# A minibinder against a Campylobacter concisus sulfur relay protein

The starting design was a 71-residue minibinder set against a DsrE/DsrF/TusD sulfur relay family protein from Campylobacter concisus, meeting it with two helices and a short strand. Every structure and binding outcome here was computed; nothing was measured.

Target: MKKFLFIFTNQPYGGTDNAYNALRLARALKEKGEEVRIFLMNDAVDLARNSTKKPENYDVDLVVMLKELHAGGVMLKVCGSCQTRCGLHVGEPYFEAEVKGSMDILSEWVRECDQVMTF

Starting design: SEALINKIVNSMDDDRAFEEALIDLIIYNAERGLRHFVGDIFNVLLDLRARGRKAEARQTLRDFMHYNFGQ

Predicted starting complex, target first:
């Protein structure tokens, strides 16, 4: 079993499928029995906020998809200091308080994982 | 690496086969010691797949292999 770290840095629904594509690959690796970790920072922290709503033209709710992965055993941490500085929903709570992470956790995960991919 | 490029490009018409081929690329990178990389390659490949641009996808993968592994 290898350990895969997905670092999300970009706005969800930001005019590309970047977040959806990253979540699809994370799901596929998890289904193959690999260990998957997701760290959200910068504007990507909006993925952890219930206030982030799926736009009408998009057919996938990325917040729901992330919640399902986390509930299924994907480790999730979200930059705590970004909560009040980043995204379109600045200051809004994360959907779960326990997902608050730090740069120390990110540093630990980068060192522990066999692969680190930034999206 | 040419075999993997062919697998990725030749699977572009089948969503499940293409996803599996992209997972093979992730594993290929890990096996060759590329521990850290930007996931933009996957976004580019998925976009080129959506637009039916197989020749561009092949060239993108060749450039990726050359840049990262000297191939």

The binder's second helix laid L22, I23 and I26 across a hydrophobic patch formed by target F4, L25, A28, L29 and M117, flanked by salt bridges to target R24 and K32. Binder R35, F37 and G39 paired backbone to backbone with the target strand at V116 and T118. The third helix reached target N18, N21, L25 and F119.

## Trial 1: A30D

Binder A30, in the second helix, rested against target K2 and Q115. Aspartate left predicted binding essentially unchanged and was not kept. It formed a salt bridge with target K2 and a hydrogen bond to Q115, perhaps offset by losses elsewhere, including binder D15's bridge to target R24.

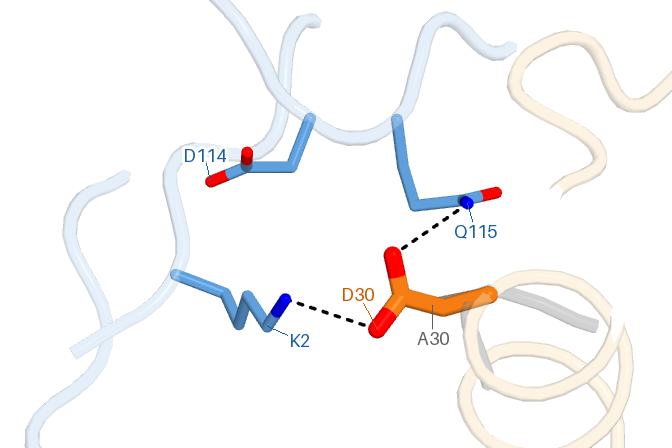
A30D beside target K2 and Q115, with the old side chain gray, the new one orange and target residues blue. Only one of the repeated predictions is pictured each time, with dashes for its possible hydrogen bonds; the description keeps to bonds found in a majority of the models.

## Trial 2: I23W+F37Y+G39Q

Binder I23 sat on the hydrophobic patch, while F37 and G39 paired with the target strand. The combination was predicted to diminish binding sharply. No reliable pose emerged; since every replacement was larger, crowding is plausible but cannot be localized.

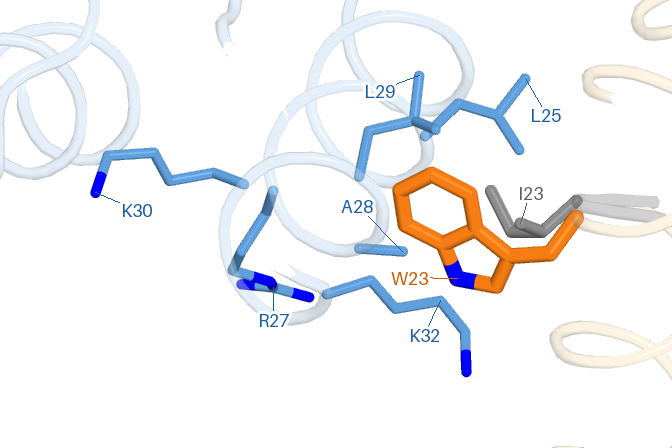
I23W overlaid on the earlier pose, near target L25, A28, L29 and K32.

## Trial 3: R35W+G39N

The binder's loop residue R35 hydrogen-bonded to the backbone of target V110, C113 and V116, and G39 to that of target T118. Predicted binding diminished. The variant could not be placed confidently, leaving either mutation a possible cause.

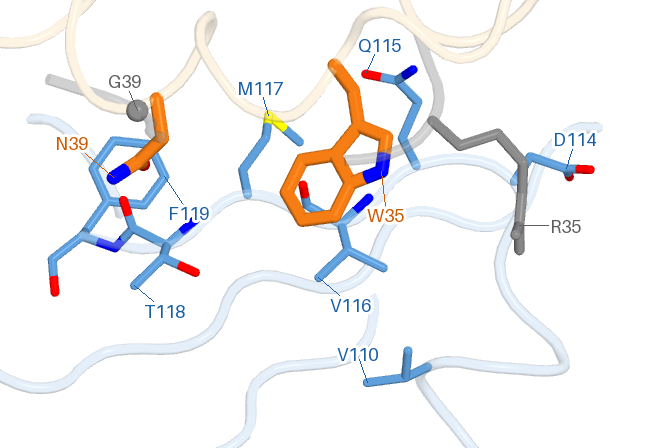
R35W+G39N overlaid on the earlier pose, along target V110, V116 and T118.

## Trial 4: F37M

Binder F37 paired with the target strand and leaned on its Q115 and M117. Methionine made little difference to predicted binding and was set aside. It preserved those contacts, suggesting that the aromatic ring was dispensable.

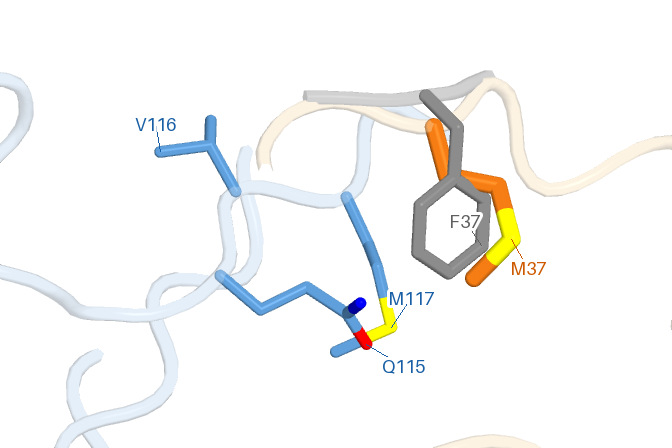
F37M against target Q115, V116 and M117.

## Trial 5: I26S+N43L

Binder I26 covered target F4, L29 and M117, while binder N43 hydrogen-bonded to target N18 and N21. This pair was predicted to diminish binding, and its pose was uncertain. Serine offers little hydrophobic surface and leucine's side chain cannot hydrogen-bond, so both may have contributed.

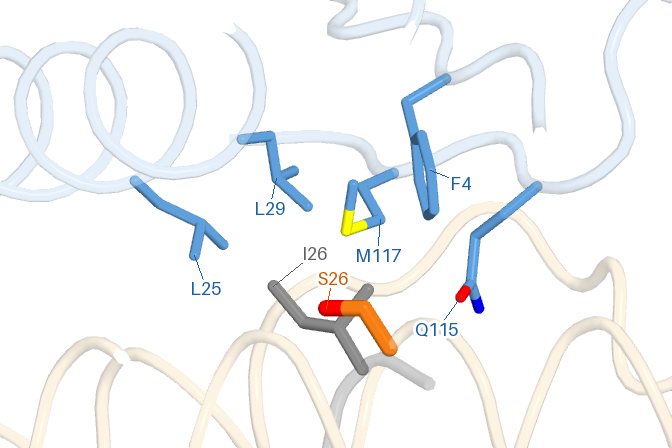
I26S among target F4, L25, L29 and M117.

## Trial 6: R35Y+H36I+F37Y

These consecutive binder residues ran along the target strand, each contacting its V116. Replacing them diminished predicted binding. Without a dependable pose, the contacts offered no explanation.

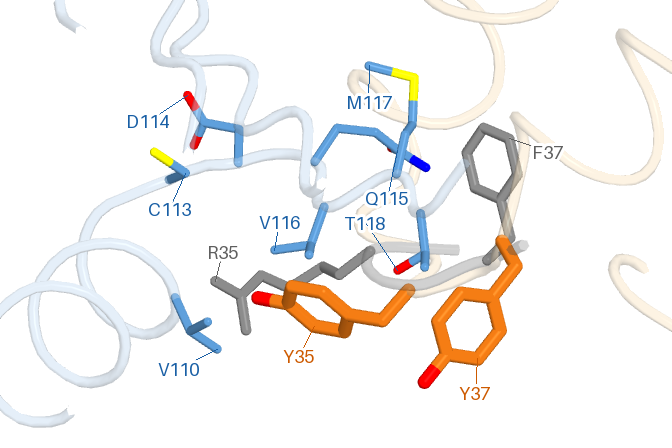
R35Y+F37Y near target V110, C113 and V116.

## Trial 7: I23W+L34Y+G39W

Binder I23 faced the hydrophobic patch, while L34 and G39 made backbone hydrogen bonds to target Q115 and T118. Predicted binding was greatly diminished. The placement was unresolved, but tryptophan may have been too bulky at either closely approaching position.

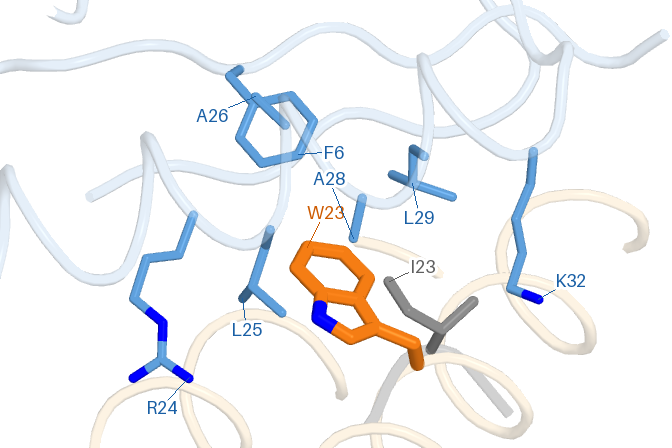
I23W superimposed on the earlier pose, beside target L25, A28 and L29.

## Trial 8: N29H+R35H

Binder N29 only grazed target Q115, whereas binder R35 reached the backbone of target V110 and C113. The two histidines were predicted to diminish binding. No convincing complex formed in the model, so the cause stayed open.

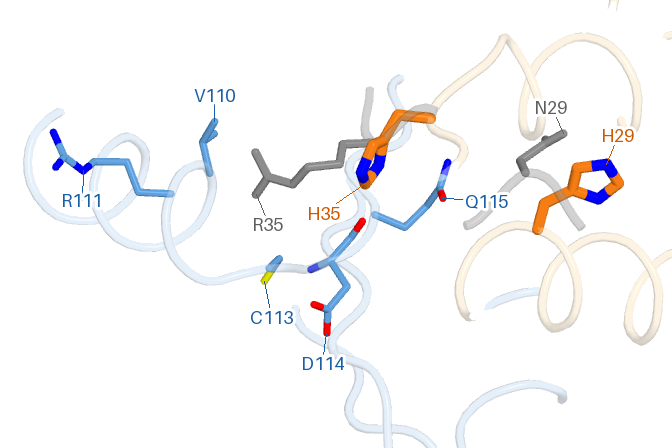
N29H+R35H near target V110, C113 and Q115.

## Trial 9: N43H

From the binder's third helix, N43 hydrogen-bonded to target N18 and N21. Histidine alone was enough to diminish predicted binding and leave the pose in doubt. Asparagine's compact amide probably suited this polar spot in a way that neither a ring nor the earlier leucine could copy.

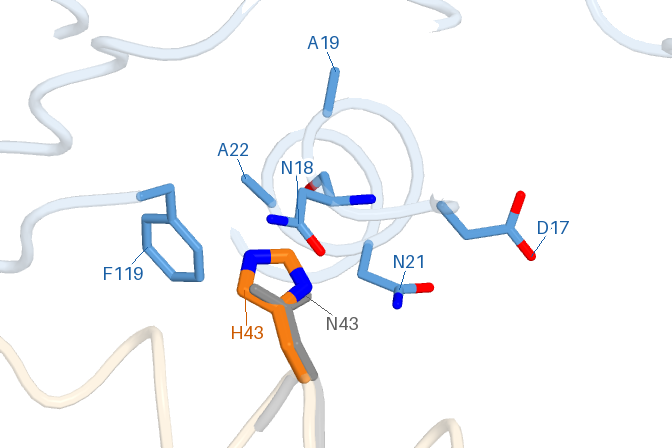
N43H overlaid on the earlier pose, beside target N18 and N21.

## Trial 10: E19D+I23L+I26E

Binder E19 formed a salt bridge with target R24, and binder I23 and I26 covered the hydrophobic patch. The mutations were predicted to diminish binding. There was no trustworthy pose, though burying a charge at position 26 is a reasonable suspect.

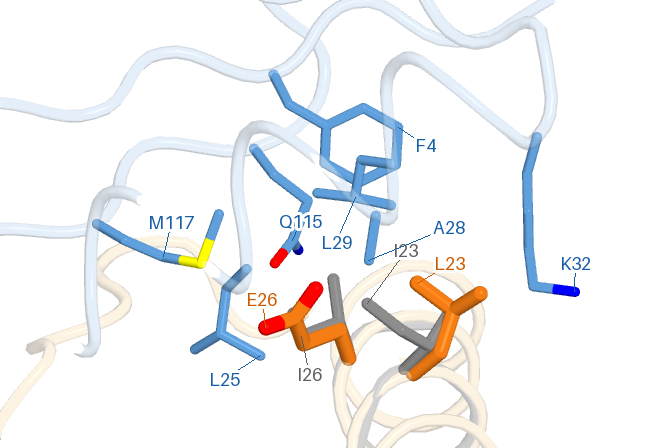
I23L+I26E superimposed on the earlier pose, facing target F4, L25, L29 and M117.

## Trial 11: E20S+F37I+L46F

Binder E20 made a salt bridge with target K32, binder F37 lay against target Q115 and M117, and binder L46 touched target N21. Together the mutations were predicted to boost binding greatly, and this became the best design so far.

Binder F46 spread across target N21, R24 and L25. Binder I37 kept the strand contacts, while S20 gave up the bridge and E19 gained one with target R27. The ring's broader packing is an attractive explanation, although no mutation was isolated.

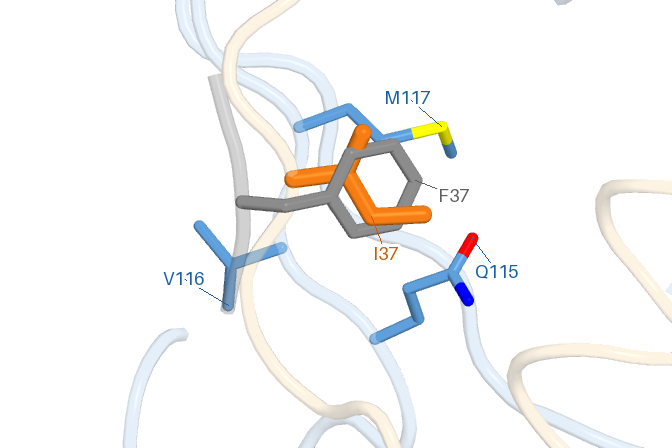
F37I against target Q115, V116 and M117.

## Trial 12: E31D+L34F+R35W

Binder E31 brushed target K2, while the binder's L34 and R35 hydrogen-bonded to the target strand and the residues preceding it. Predicted binding held about level, and the mutations were not retained. Binder D31 gained a salt bridge to target K2. Binder W35 lost arginine's bonds to target V110 and C113 but leaned on V116. The loop's backbone bonds survived, which may explain the tolerance.

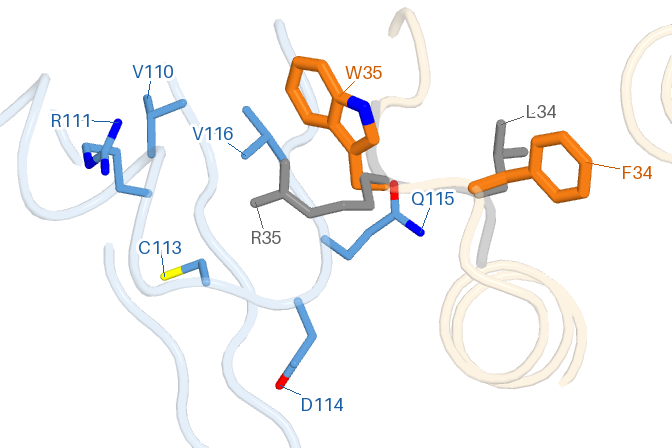
L34F+R35W beside target V110, Q115 and V116.

## Trial 13: G39D

Binder G39, at the start of the third helix, bonded backbone to backbone with target T118. Aspartate was predicted to diminish binding severely, with no credible pose. The chains probably came too close here to admit a side chain, consistent with the glutamine, asparagine and tryptophan variants.

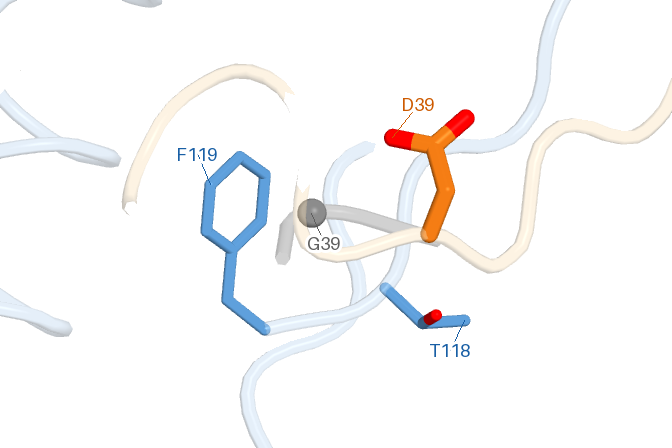
G39D overlaid on the earlier pose, next to target T118 and F119.

## Trial 14: I27S+F46Q

Binder I27 skimmed target F4, L29 and E34, and binder F46 covered target N21, R24 and L25. Predicted binding diminished steeply. Binder S27 made no lasting contact, and Q46 reached only target N21. Lost hydrophobic coverage at either position could account for this.

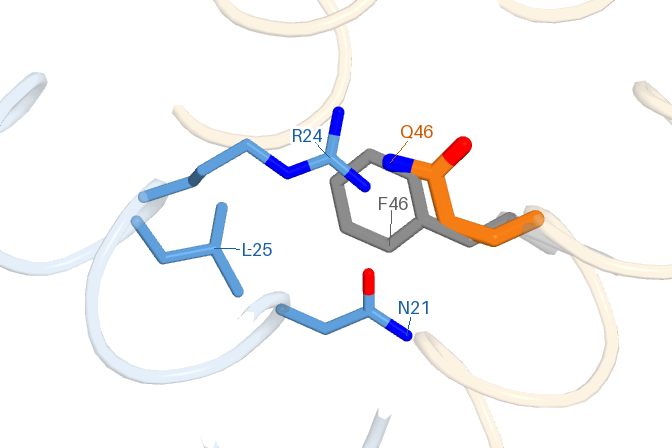
F46Q facing target N21, R24 and L25.

## Trial 15: I26M+A30Q+H36F

Binder I26 lay on target F4, L29 and M117, binder A30 on target K2, F4 and Q115, and binder H36 on target V116. This set was predicted to diminish binding. Methionine exchanged target F4 and L29 for F6 and L25, glutamine kept only target K2, and phenylalanine added target V110. Uncovering target F4 may have outweighed the gains.

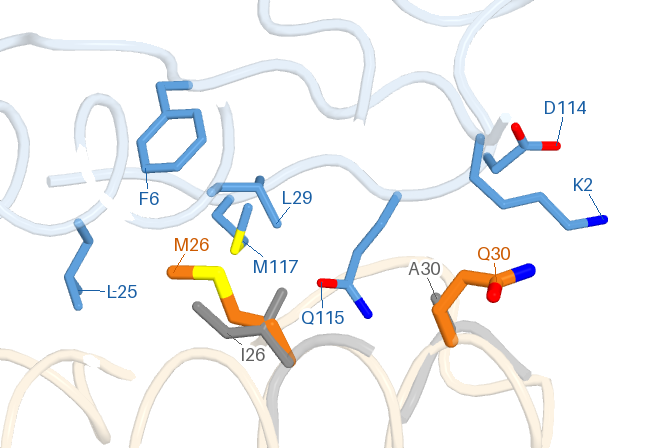
I26M+A30Q near target K2, F6, L25 and M117.

## Trial 16: I23A

Binder I23 contacted target L25, A28, L29 and K32. Alanine was predicted to boost binding substantially and was carried forward. It lost only target L25, while binder I27 settled onto target L29 and K32, and binder S20 hydrogen-bonded to that lysine. A small side chain probably let the helix seat better, which also fits the poorer tryptophan and leucine variants.

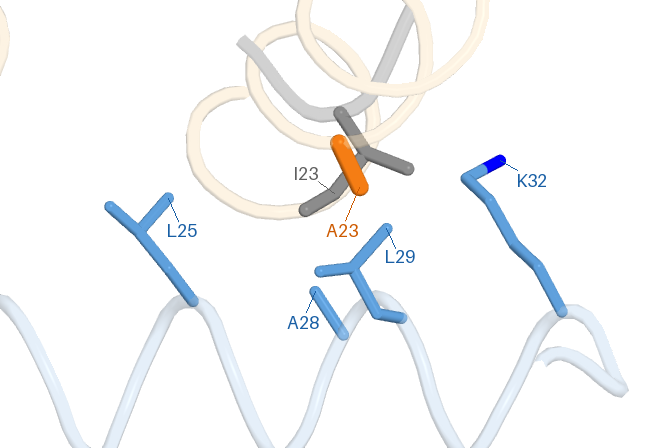
I23A against target L25, A28, L29 and K32.

## Trial 17: E19Q+I27W+F42P

Binder E19 formed salt bridges with target R24 and R27, binder I27 touched target L29, K32 and E34, and binder F42 met target L25. The change markedly diminished predicted binding. Glutamine kept contact but lost both bridges, tryptophan shifted toward target K2 and F4, and proline touched target L25 and F119. Lost charge pairing, displaced packing and proline's strain on a helix could each have mattered.

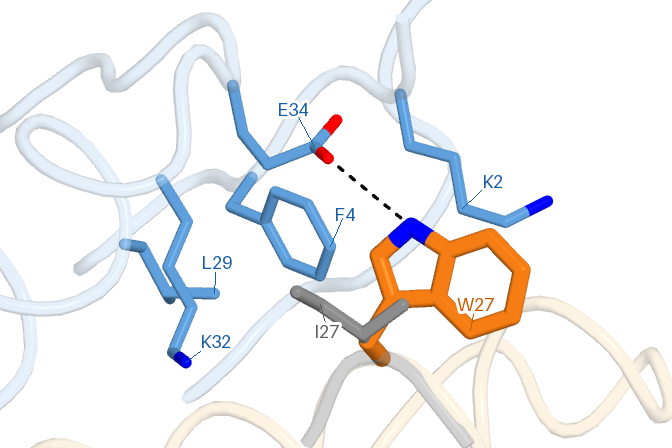
I27W among target K2, F4, L29, K32 and E34.

## Trial 18: N29S+V38D

Binder N29 and V38 made only glancing contact with target Q115 and T118, respectively. The pair was predicted to boost binding, giving a new best design so far. Both replacements remained peripheral, and binder I26 lost a backbone hydrogen bond to target Q115, so the contacts did not explain the gain.

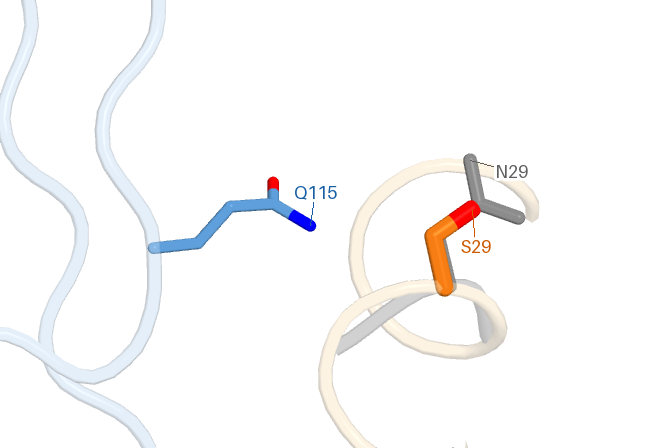
N29S beside target Q115.

## Trial 19: I26H+I27V+H36I

Binder I26 and I27 both covered target F4 and L29, while binder H36 touched target V116. These mutations were predicted to diminish binding. Histidine hydrogen-bonded to target Q115 but left L25, valine lost target L29 and K32, and isoleucine retained target V116. New polar contacts apparently could not repay the thinner hydrophobic packing.

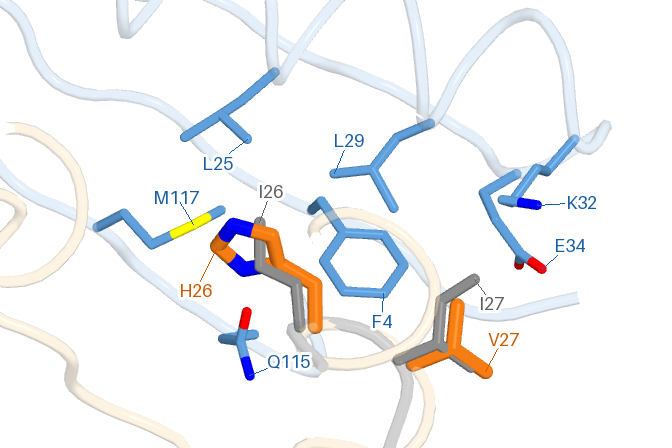
I26H+I27V near target F4, L25, L29, K32 and Q115.

## What this target wants from a binder

The overall best design came from trial 18 and carried E20S+I23A+N29S+F37I+V38D+L46F. It had a confidently modelled interface and was predicted to bind far better than the start.

Final design: SEALINKIVNSMDDDRAFESALADLIIYSAERGLRHIDGDIFNVLFDLRARGRKAEARQTLRDFMHYNFGQ

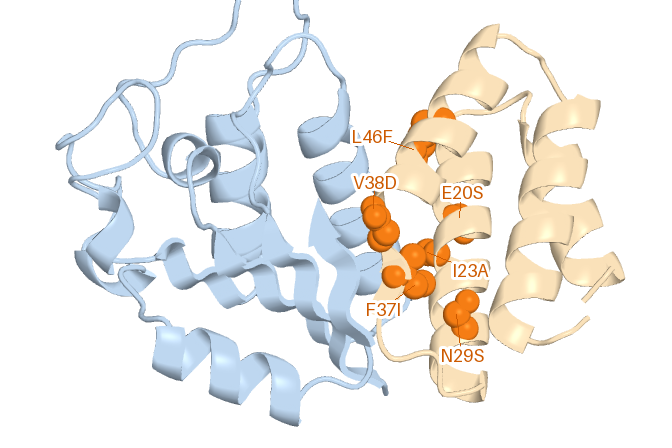
The final complex, with the target pale blue, the binder pale orange and side chains differing from the start as orange spheres.

The predictions favored backbone pairing with target V116 and T118 through binder positions 35, 37 and 39. Position 37 accepted several hydrophobic side chains, whereas every variant lacking glycine at 39 fared worse.

Over the hydrophobic patch, they favored alanine at binder position 23, with isoleucines at 26 and 27 and phenylalanine at 46, though the last three were only varied in combinations. Around that core, the best model kept binder N43 bonded to target N18 and N21, and binder E19 paired with target R24 and R27. Binder S29 and D38 helped as a pair, for unclear reasons.

The predictions argued against bulk at binder positions 23 and 39 and against replacing the amide at 43. More tentatively, they disfavored polar side chains at 26, 27 and 46, where the best design presented a hydrophobic surface.